Replacements in a minibinder against the Pseudothermotoga protease Prp

The starting design was a 69-residue minibinder modelled with its first and third helices lying against a largely helical face of its target, the ribosomal processing cysteine protease Prp from Pseudothermotoga. All structures and binding effects described here were predicted by computation, and none was measured.

Target sequence: MIKASFASTNGHYVSFSFEGHSGLDVKGKDIVCAAVSTLAQHTARMLEKRCGAIVEKKRARLTVQIPCPSELSDFLVEELHESVEDIRSQYPRNLSVEVKVNEDRHTVVRS

Starting design: MSSSSEEVKEFAKAFLKELKRAFNIKTGGNKRKAAEFRRALEKIDFEEEDYSVARKRAIKLLLEYLKED

This is the structural model for those sequences.
């Protein structure tokens, strides 16, 4: 199973990570891994080039940190998140998605 | 209507390159299959379609072509 994790703080994506393998371990047949890897690597590369993101690649793990979130970085990560959710909806046993939200506010939101 | 045409072109080009690379790796460098996948990807018009929609279609194609016998 691939585990995707997204973290946001005060309405901005600040990091994401991908780790593990899908349950399709036949070489050349792990289509979930191929799709997720493409999305994650593309997004990480664009964030590194355009948004100053810090990309860390380890054995079966990709971690991206975004020290200075921006409109562009949020767009790129939201596109990734939506695409990963679409894949998960079709392959729920091969991909899990976690979202961690850290809100540093005590003000009650009223409209 | 595109709000950032240059930016969309850059993202689309990089994304398609990554899709082709992933397909090639998973199919063991099969040139016939790679050409078939490339042609299918070329039918997606990132300029005419919403970038998010076109991107989702491209991922669906990857999954379909990798799932093929």
């Amino acid at each position: 199973m691939i585990k995707a994790s997204f973290a946001s703080t005060n309405g901005h994506y600040v990091s994401f990570s991908f780790e593990g393998h899908s349950g399709l371990d036949v070489k050349g047949k792990d289509i979930v891994c191929a799709a997720v890897s493409t999305l994650a690597q593309h997004t990480a590369r664009m964030l590194e080039k355009r948004c100053g993101a810090i990309v860390e690649k380890k054995r079966a793990r990709l971690t991206v940190q975004i020290p200075c979130p921006s409109e562009l970085s949020d767009f790129l990560v939201e596109e990734l998140h939506e695409s990963v959710e679409d894949i998960r909806s079709q392959y729920p046993r091969n991909l899990s998605v976690e979202v961690k939200v850290n809100e540093d506010r005590h003000t009650v939101v009223r409209s | 209507m595109s709000s950032s045409s240059e930016e969309v072109k850059e993202f689309a080009k990089a994304f398609l390159k990554e899709l082709k690379r992933a397909f090639n790796i998973k199919t063991g460098g099969n040139k016939r299959k790679a050409a078939e996948f490339r042609r299918a990807l070329e039918k997606i018009d990132f300029e005419e379609e919403d970038y998010s929609v076109a991107r989702k279609r491209a991922i669906k194609l990857l999954l379909e072509y990798l799932k093929e016998d």

On binder helix 1, Phe11, Phe15 and Leu19 rested on a stretch of the target that included Thr38, Leu39, His42, Met46, Leu72 and Leu76, while Glu10 and Glu18 paired with target Arg50 and Arg45. Helix 3 ran from target Phe75 and Glu79 to a hydrophobic patch around Ile31 and Ala35. Replacements always refer to the binder, and each mutant was built on and compared with the baseline, the best design up to that point.

The first mutant combined E7R and S52P. Glu7 had grazed target Arg50 and Leu72, and Ser52 had hydrogen-bonded to target Glu79. The pair was predicted to be harmless, with no gain either, and the baseline stood. Arg7 found no lasting partner, while Pro52 lay against Glu79, suggesting that the serine's hydrogen bond was dispensable.

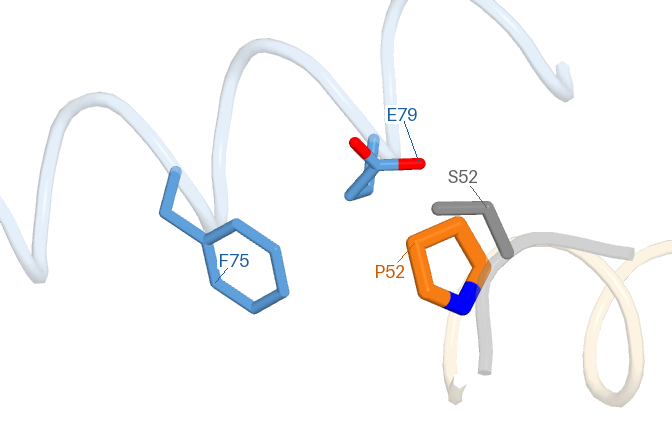
S52P beside target Phe75 and Glu79, with the old side chain in gray, the new one in orange and target residues in blue. Here and below, any dashes link polar atoms that lie close in one sampled model; the text goes by what most predictions agree on, which may be fewer bonds.

Y51R and E68R replaced a tyrosine resting on target Phe75 and a loop glutamate with no stable target contact. This mutant was less likely to bind, by the model, and could not be placed reliably on the target. Losing the aromatic contact may have mattered, but the two replacements could not be separated.

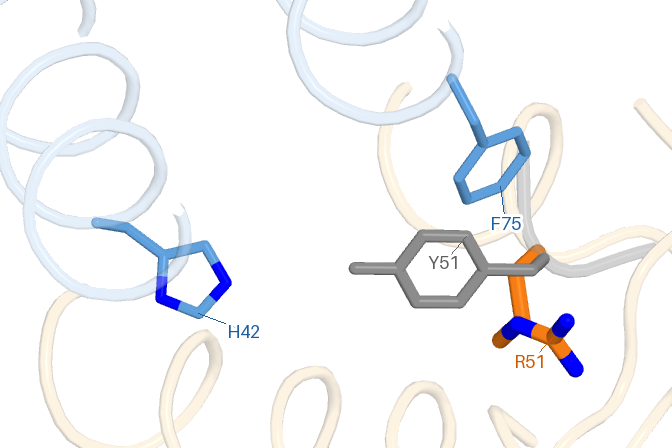
Y51R with target His42 and Phe75.

E7D shortened the glutamate that brushed target Arg50 and Leu72. Predicted affinity increased greatly, and this mutant became the baseline. Asp7 formed a salt bridge with Arg50, probably because the shorter side chain held its carboxylate at a better distance from the arginine.

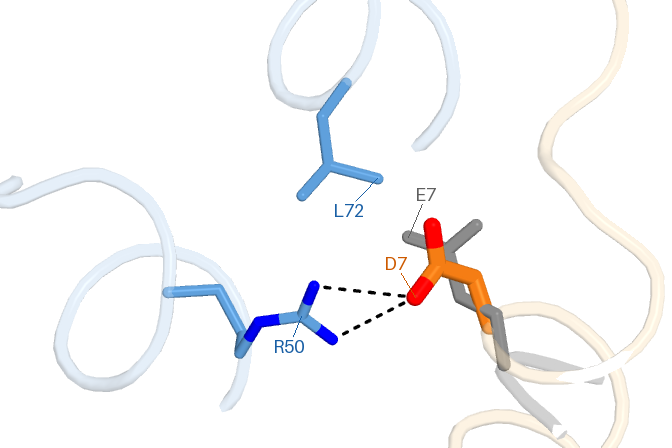
E7D with target Arg50 and Leu72.

E18D came together with R55E. Glu18 had formed a salt bridge with target Arg45, and Arg55 had lain against target Glu79 while hydrogen-bonding to Ser83. The combination was predicted to be very harmful, and no dependable binding arrangement emerged. Asp18 may have been too short for Arg45, or Glu55 may have been repelled by Glu79.

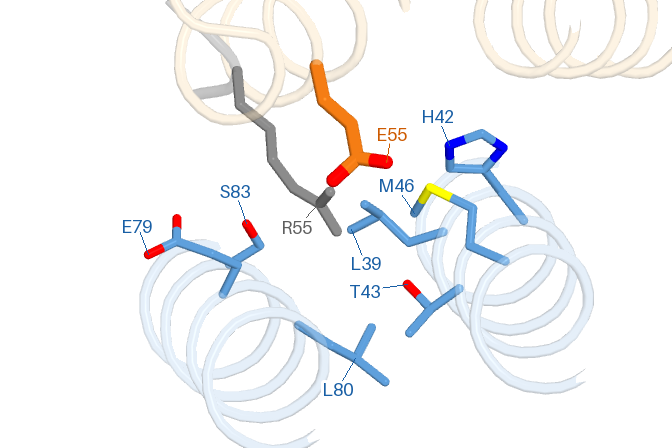
R55E among target residues including His42, Glu79 and Ser83.

The next mutant carried F15L and K60N. Phe15 had sat on target Leu39 and His42, whereas Lys60 had no consistent partner. Predicted affinity increased, and both replacements joined Asp7 in the baseline. Leu15 kept the packing against His42, with a backbone hydrogen bond to it, and Asn60 hydrogen-bonded to target Gln90. The gain could have come from a better fit of the smaller leucine, from the new polar contact at the edge, or from both.

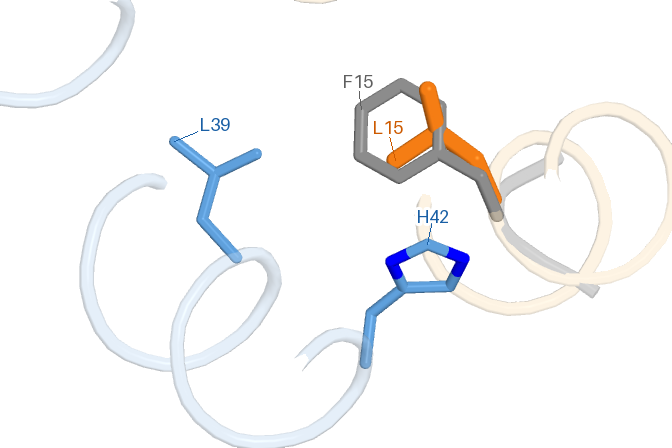
F15L with target Leu39 and His42.

S52R and I59V changed the serine bonded to target Glu79 and an isoleucine nestled against target Leu39 and Ile87. The model rated this mutant less likely to bind. Arg52 lay along target Glu79 and Glu82, and Val59 kept the isoleucine's partners. Elsewhere, binder Ala22 settled onto target Thr38 and binder Lys67 left target Ile31. A bulkier residue at 52 or looser packing at 59 could have been responsible.

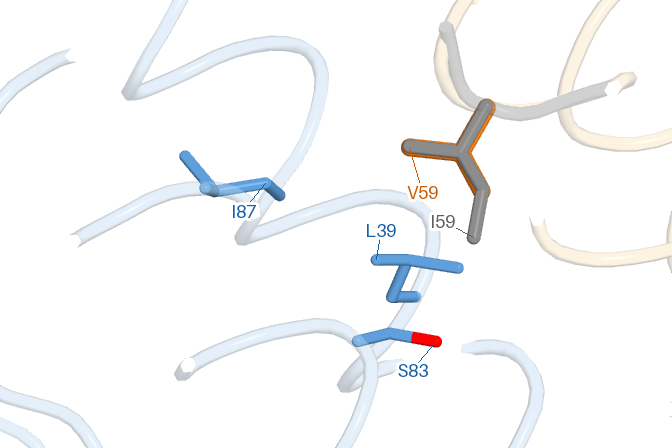
I59V with target Leu39, Ser83 and Ile87.

E18L and A22H replaced the glutamate paired with target Arg45 and an alanine just within reach of target Thr38. Predicted affinity decreased sharply. Leu18 touched target Gln41 and His42, and His22 pressed against target Ser37 and Thr38, hydrogen-bonding to the latter. Binder Leu62 gained target Ala34, but binder Met1, Phe11 and Tyr51 all lost target Phe75. The new contacts apparently did not make up for the missing salt bridge, or the bulky histidine shifted the binder.

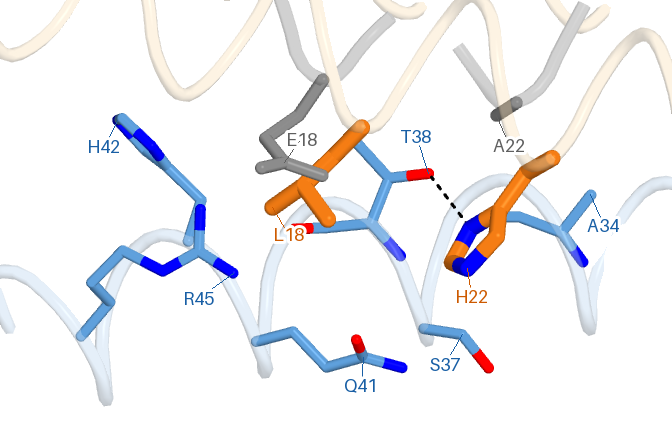
E18L and A22H with target Ser37, Thr38, Gln41, His42 and Arg45.

E10R reversed the charge of a glutamate that bridged to target Lys49 and Arg50. It was predicted to be strongly harmful. Arg10 sat close to Arg50, so attraction had presumably turned into repulsion.

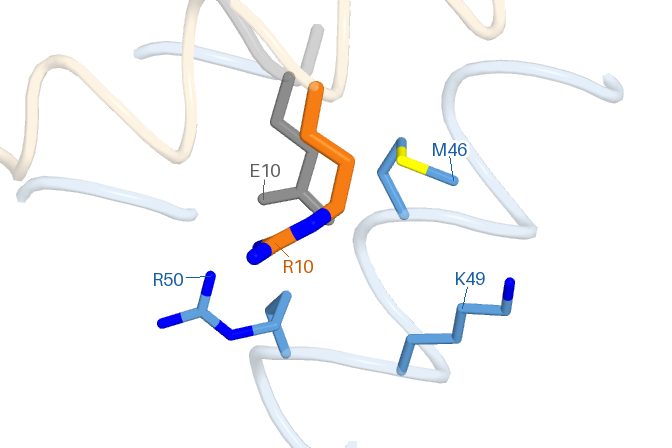
E10R with target Met46, Lys49 and Arg50.

M1V and L66Y altered opposite ends of the interface, where Met1 had covered target Leu72 and Phe75 and Leu66 had met target Ile31. The mutant was far less likely to bind, by the model. Val1 made no lasting contact, Tyr66 stayed on Ile31, and target Phe75 exchanged binder Phe11 for Val8. A loosened N-terminus or a poorly fitting tyrosine might explain the result, but neither was tested alone.

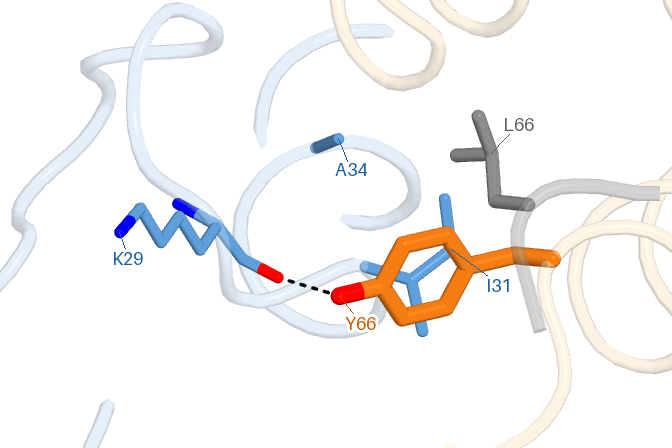
L66Y with target Lys29, Ile31 and Ala34.

A14S added a hydroxyl to an alanine that faced target Met46. Predicted affinity decreased. Ser14 kept that contact and hydrogen-bonded to target His42. Binder Glu10 and Glu18 picked up Met46 and His42, respectively, and binder Met1 came off target Phe75. The hydrogen bond may not have repaid the cost of removing water from a hydroxyl beside methionine, and serine also favors helices less than alanine does.

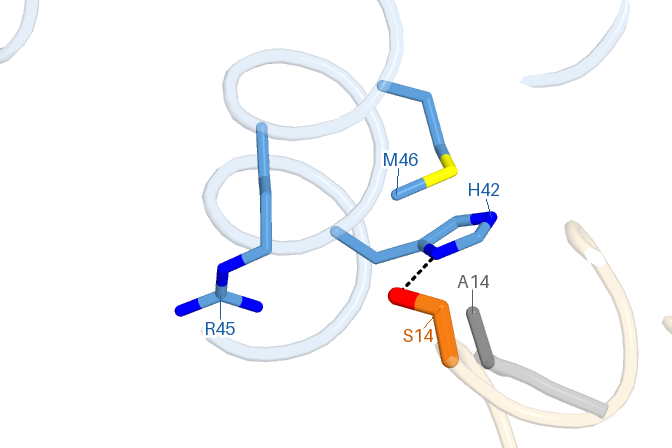
A14S with target His42, Arg45 and Met46.

S52R was then made alone, again replacing the serine bonded to target Glu79. The model predicted it to be harmful. Arg52 formed a salt bridge with Glu79 and lay against it, while binder Met1 lost target Phe75. The contacts did not readily explain the decline, though a long side chain may have been awkward here. This replacement could have accounted for the earlier loss with I59V, leaving the valine's effect unresolved.

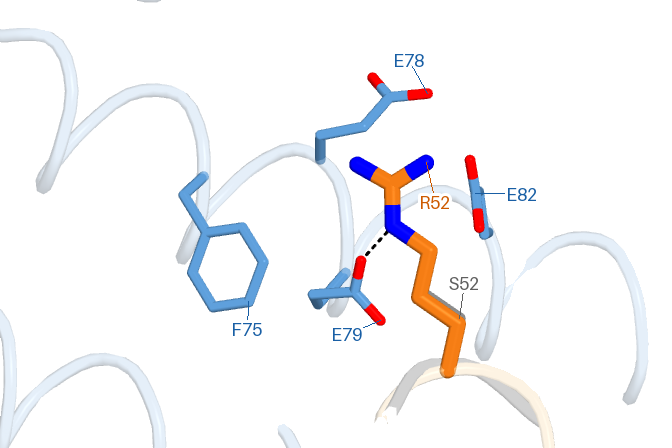
S52R with target Phe75, Glu78, Glu79 and Glu82.

S3N and R55P changed a loop serine that skimmed target Leu72 and Phe75 and the arginine that engaged target Glu79 and Ser83. Binding became much less likely, by the model, which found no convincing placement for the binder. Proline lacks a backbone NH and could have distorted helix 3 as well as removing the arginine's contacts, although Asn3 was not ruled out.

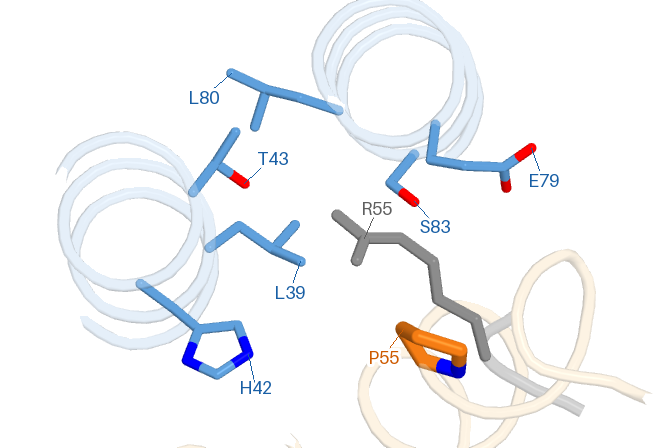
R55P among target residues including His42, Glu79 and Ser83.

E10D shortened the glutamate paired with target Lys49 and Arg50 while preserving its charge. Predicted affinity decreased steeply. Asp10 held no stable contact with the target, most likely because it could not reach those residues. The same shortening had thus created a salt bridge at position 7 and removed the pairing at position 10.

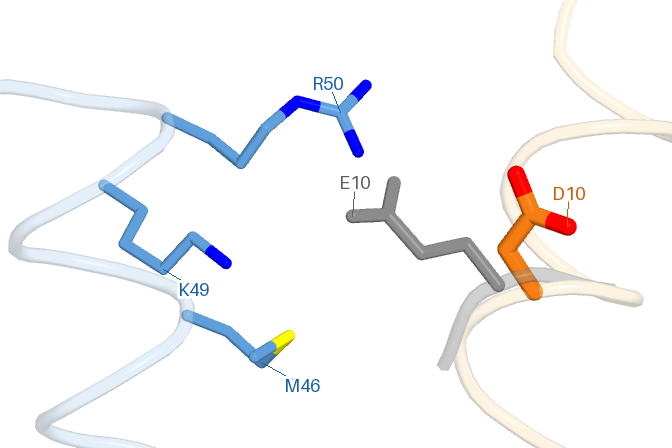
E10D with target Met46, Lys49 and Arg50.

L62I swapped a leucine resting on target Ala35 for its isomer. Predicted affinity was essentially unchanged, and the baseline was kept. Ile62 only grazed Ala35, and binder Met1 slipped off target Phe75, suggesting that neither contact was decisive on its own.

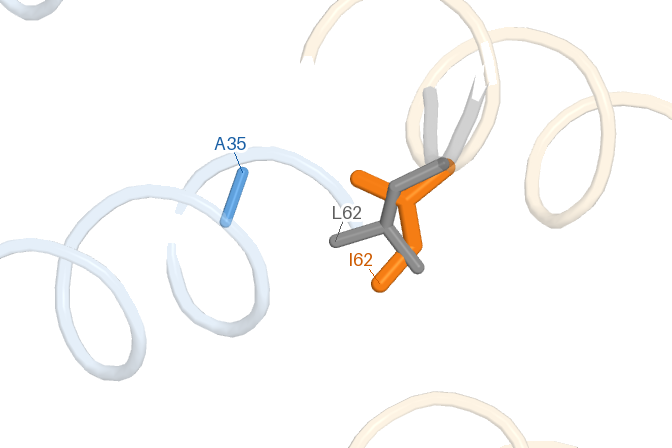
L62I with target Ala35.

M1Q and S3V changed the N-terminal loop, where Met1 lay on target Leu72 and Phe75 and Ser3 lightly touched them. The mutant was more likely to bind, by the model, and became the baseline. The backbone of Gln1 hydrogen-bonded to that of Leu72, and Val3 packed against Leu72 and Phe75. Valine plausibly took over the hydrophobic role of Met1 while the chain end gained an anchor, but the credit belonged to the pair.

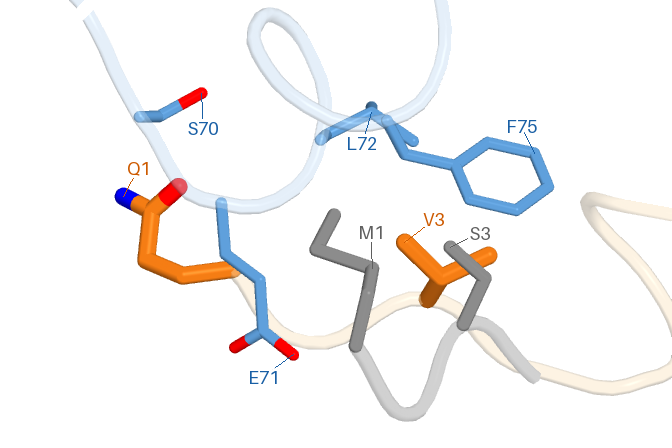
M1Q and S3V with target Ser70, Glu71, Leu72 and Phe75, the old binder laid onto the new pose.

Y51R and S52Y replaced the tyrosine lying on target Phe75 and Glu79 and the neighboring serine bonded to Glu79. Together they were predicted to be highly harmful. Arg51 still touched Phe75 and, along with binder Arg55, formed salt bridges with Glu79, while Tyr52 leaned on target Glu82. On helix 1, Ala14 lost target Met46 and Leu19 lost target Thr38. The lost ring at 51 or the added bulk at 52 may have tilted the binder away from that packing.

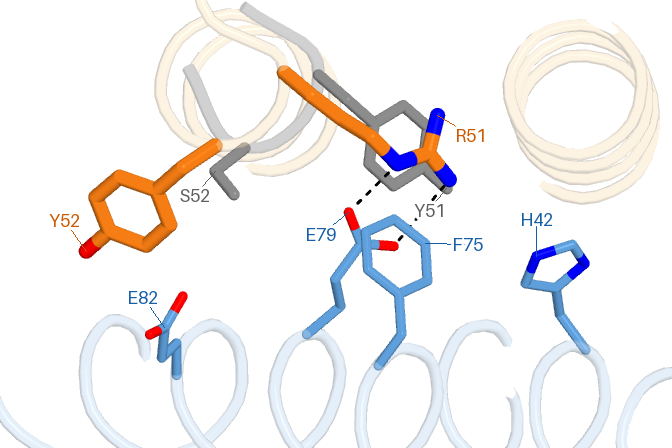
Y51R and S52Y with target His42, Phe75, Glu79 and Glu82.

The best design overall carried M1Q, S3V, E7D, F15L and K60N. Its predicted affinity was far above that of the starting design, and its interface was modelled with confidence.

Final design: QSVSSEDVKEFAKALLKELKRAFNIKTGGNKRKAAEFRRALEKIDFEEEDYSVARKRAINLLLEYLKED

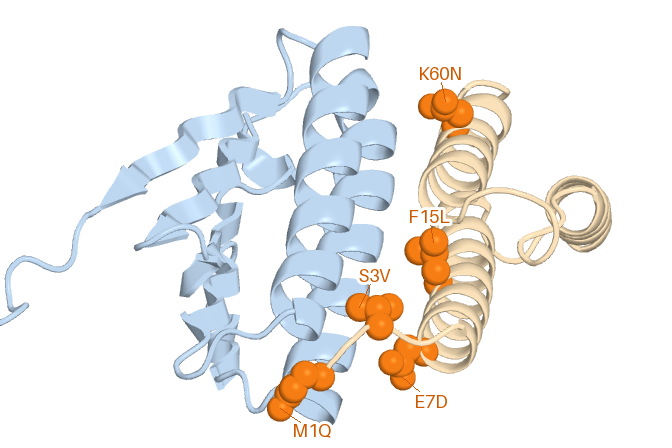
The final complex, with the target in pale blue, the binder in pale orange and side chains that differ from the start as orange spheres.

Against this target, the predictions favored acids of the right length facing the basic patch: binder Asp7 for Arg50 and Glu10 for Lys49 and Arg50. Glu18, opposite target Arg45, also appeared worth keeping, though it was only changed in pairs. Nonpolar packing came from binder Val3, Phe11 and Tyr51 around target Leu72 and Phe75, from Ala14, Leu15 and Leu19 along target Met46, His42 and Thr38, and from Ile59, Leu62, Leu63 and Leu66 over target Leu39, Ile87, Ala35 and Ile31. Binder Phe11, Leu19 and Leu63 were never varied. On the polar side, the favored design had a compact residue at 52, Arg55 against target Glu79 and Ser83, Lys56 paired with target Asp86, and Asn60 bonded to target Gln90.

The predictions argued against a shorter or positive side chain at binder position 10, a hydroxyl at 14 and arginine at 52. More tentatively, since the evidence came from paired replacements, they disfavored arginine at 51, acid or proline at 55, and bulky rings at 22, 52 and 66. A new hydrogen bond or salt bridge was not enough by itself to raise predicted affinity.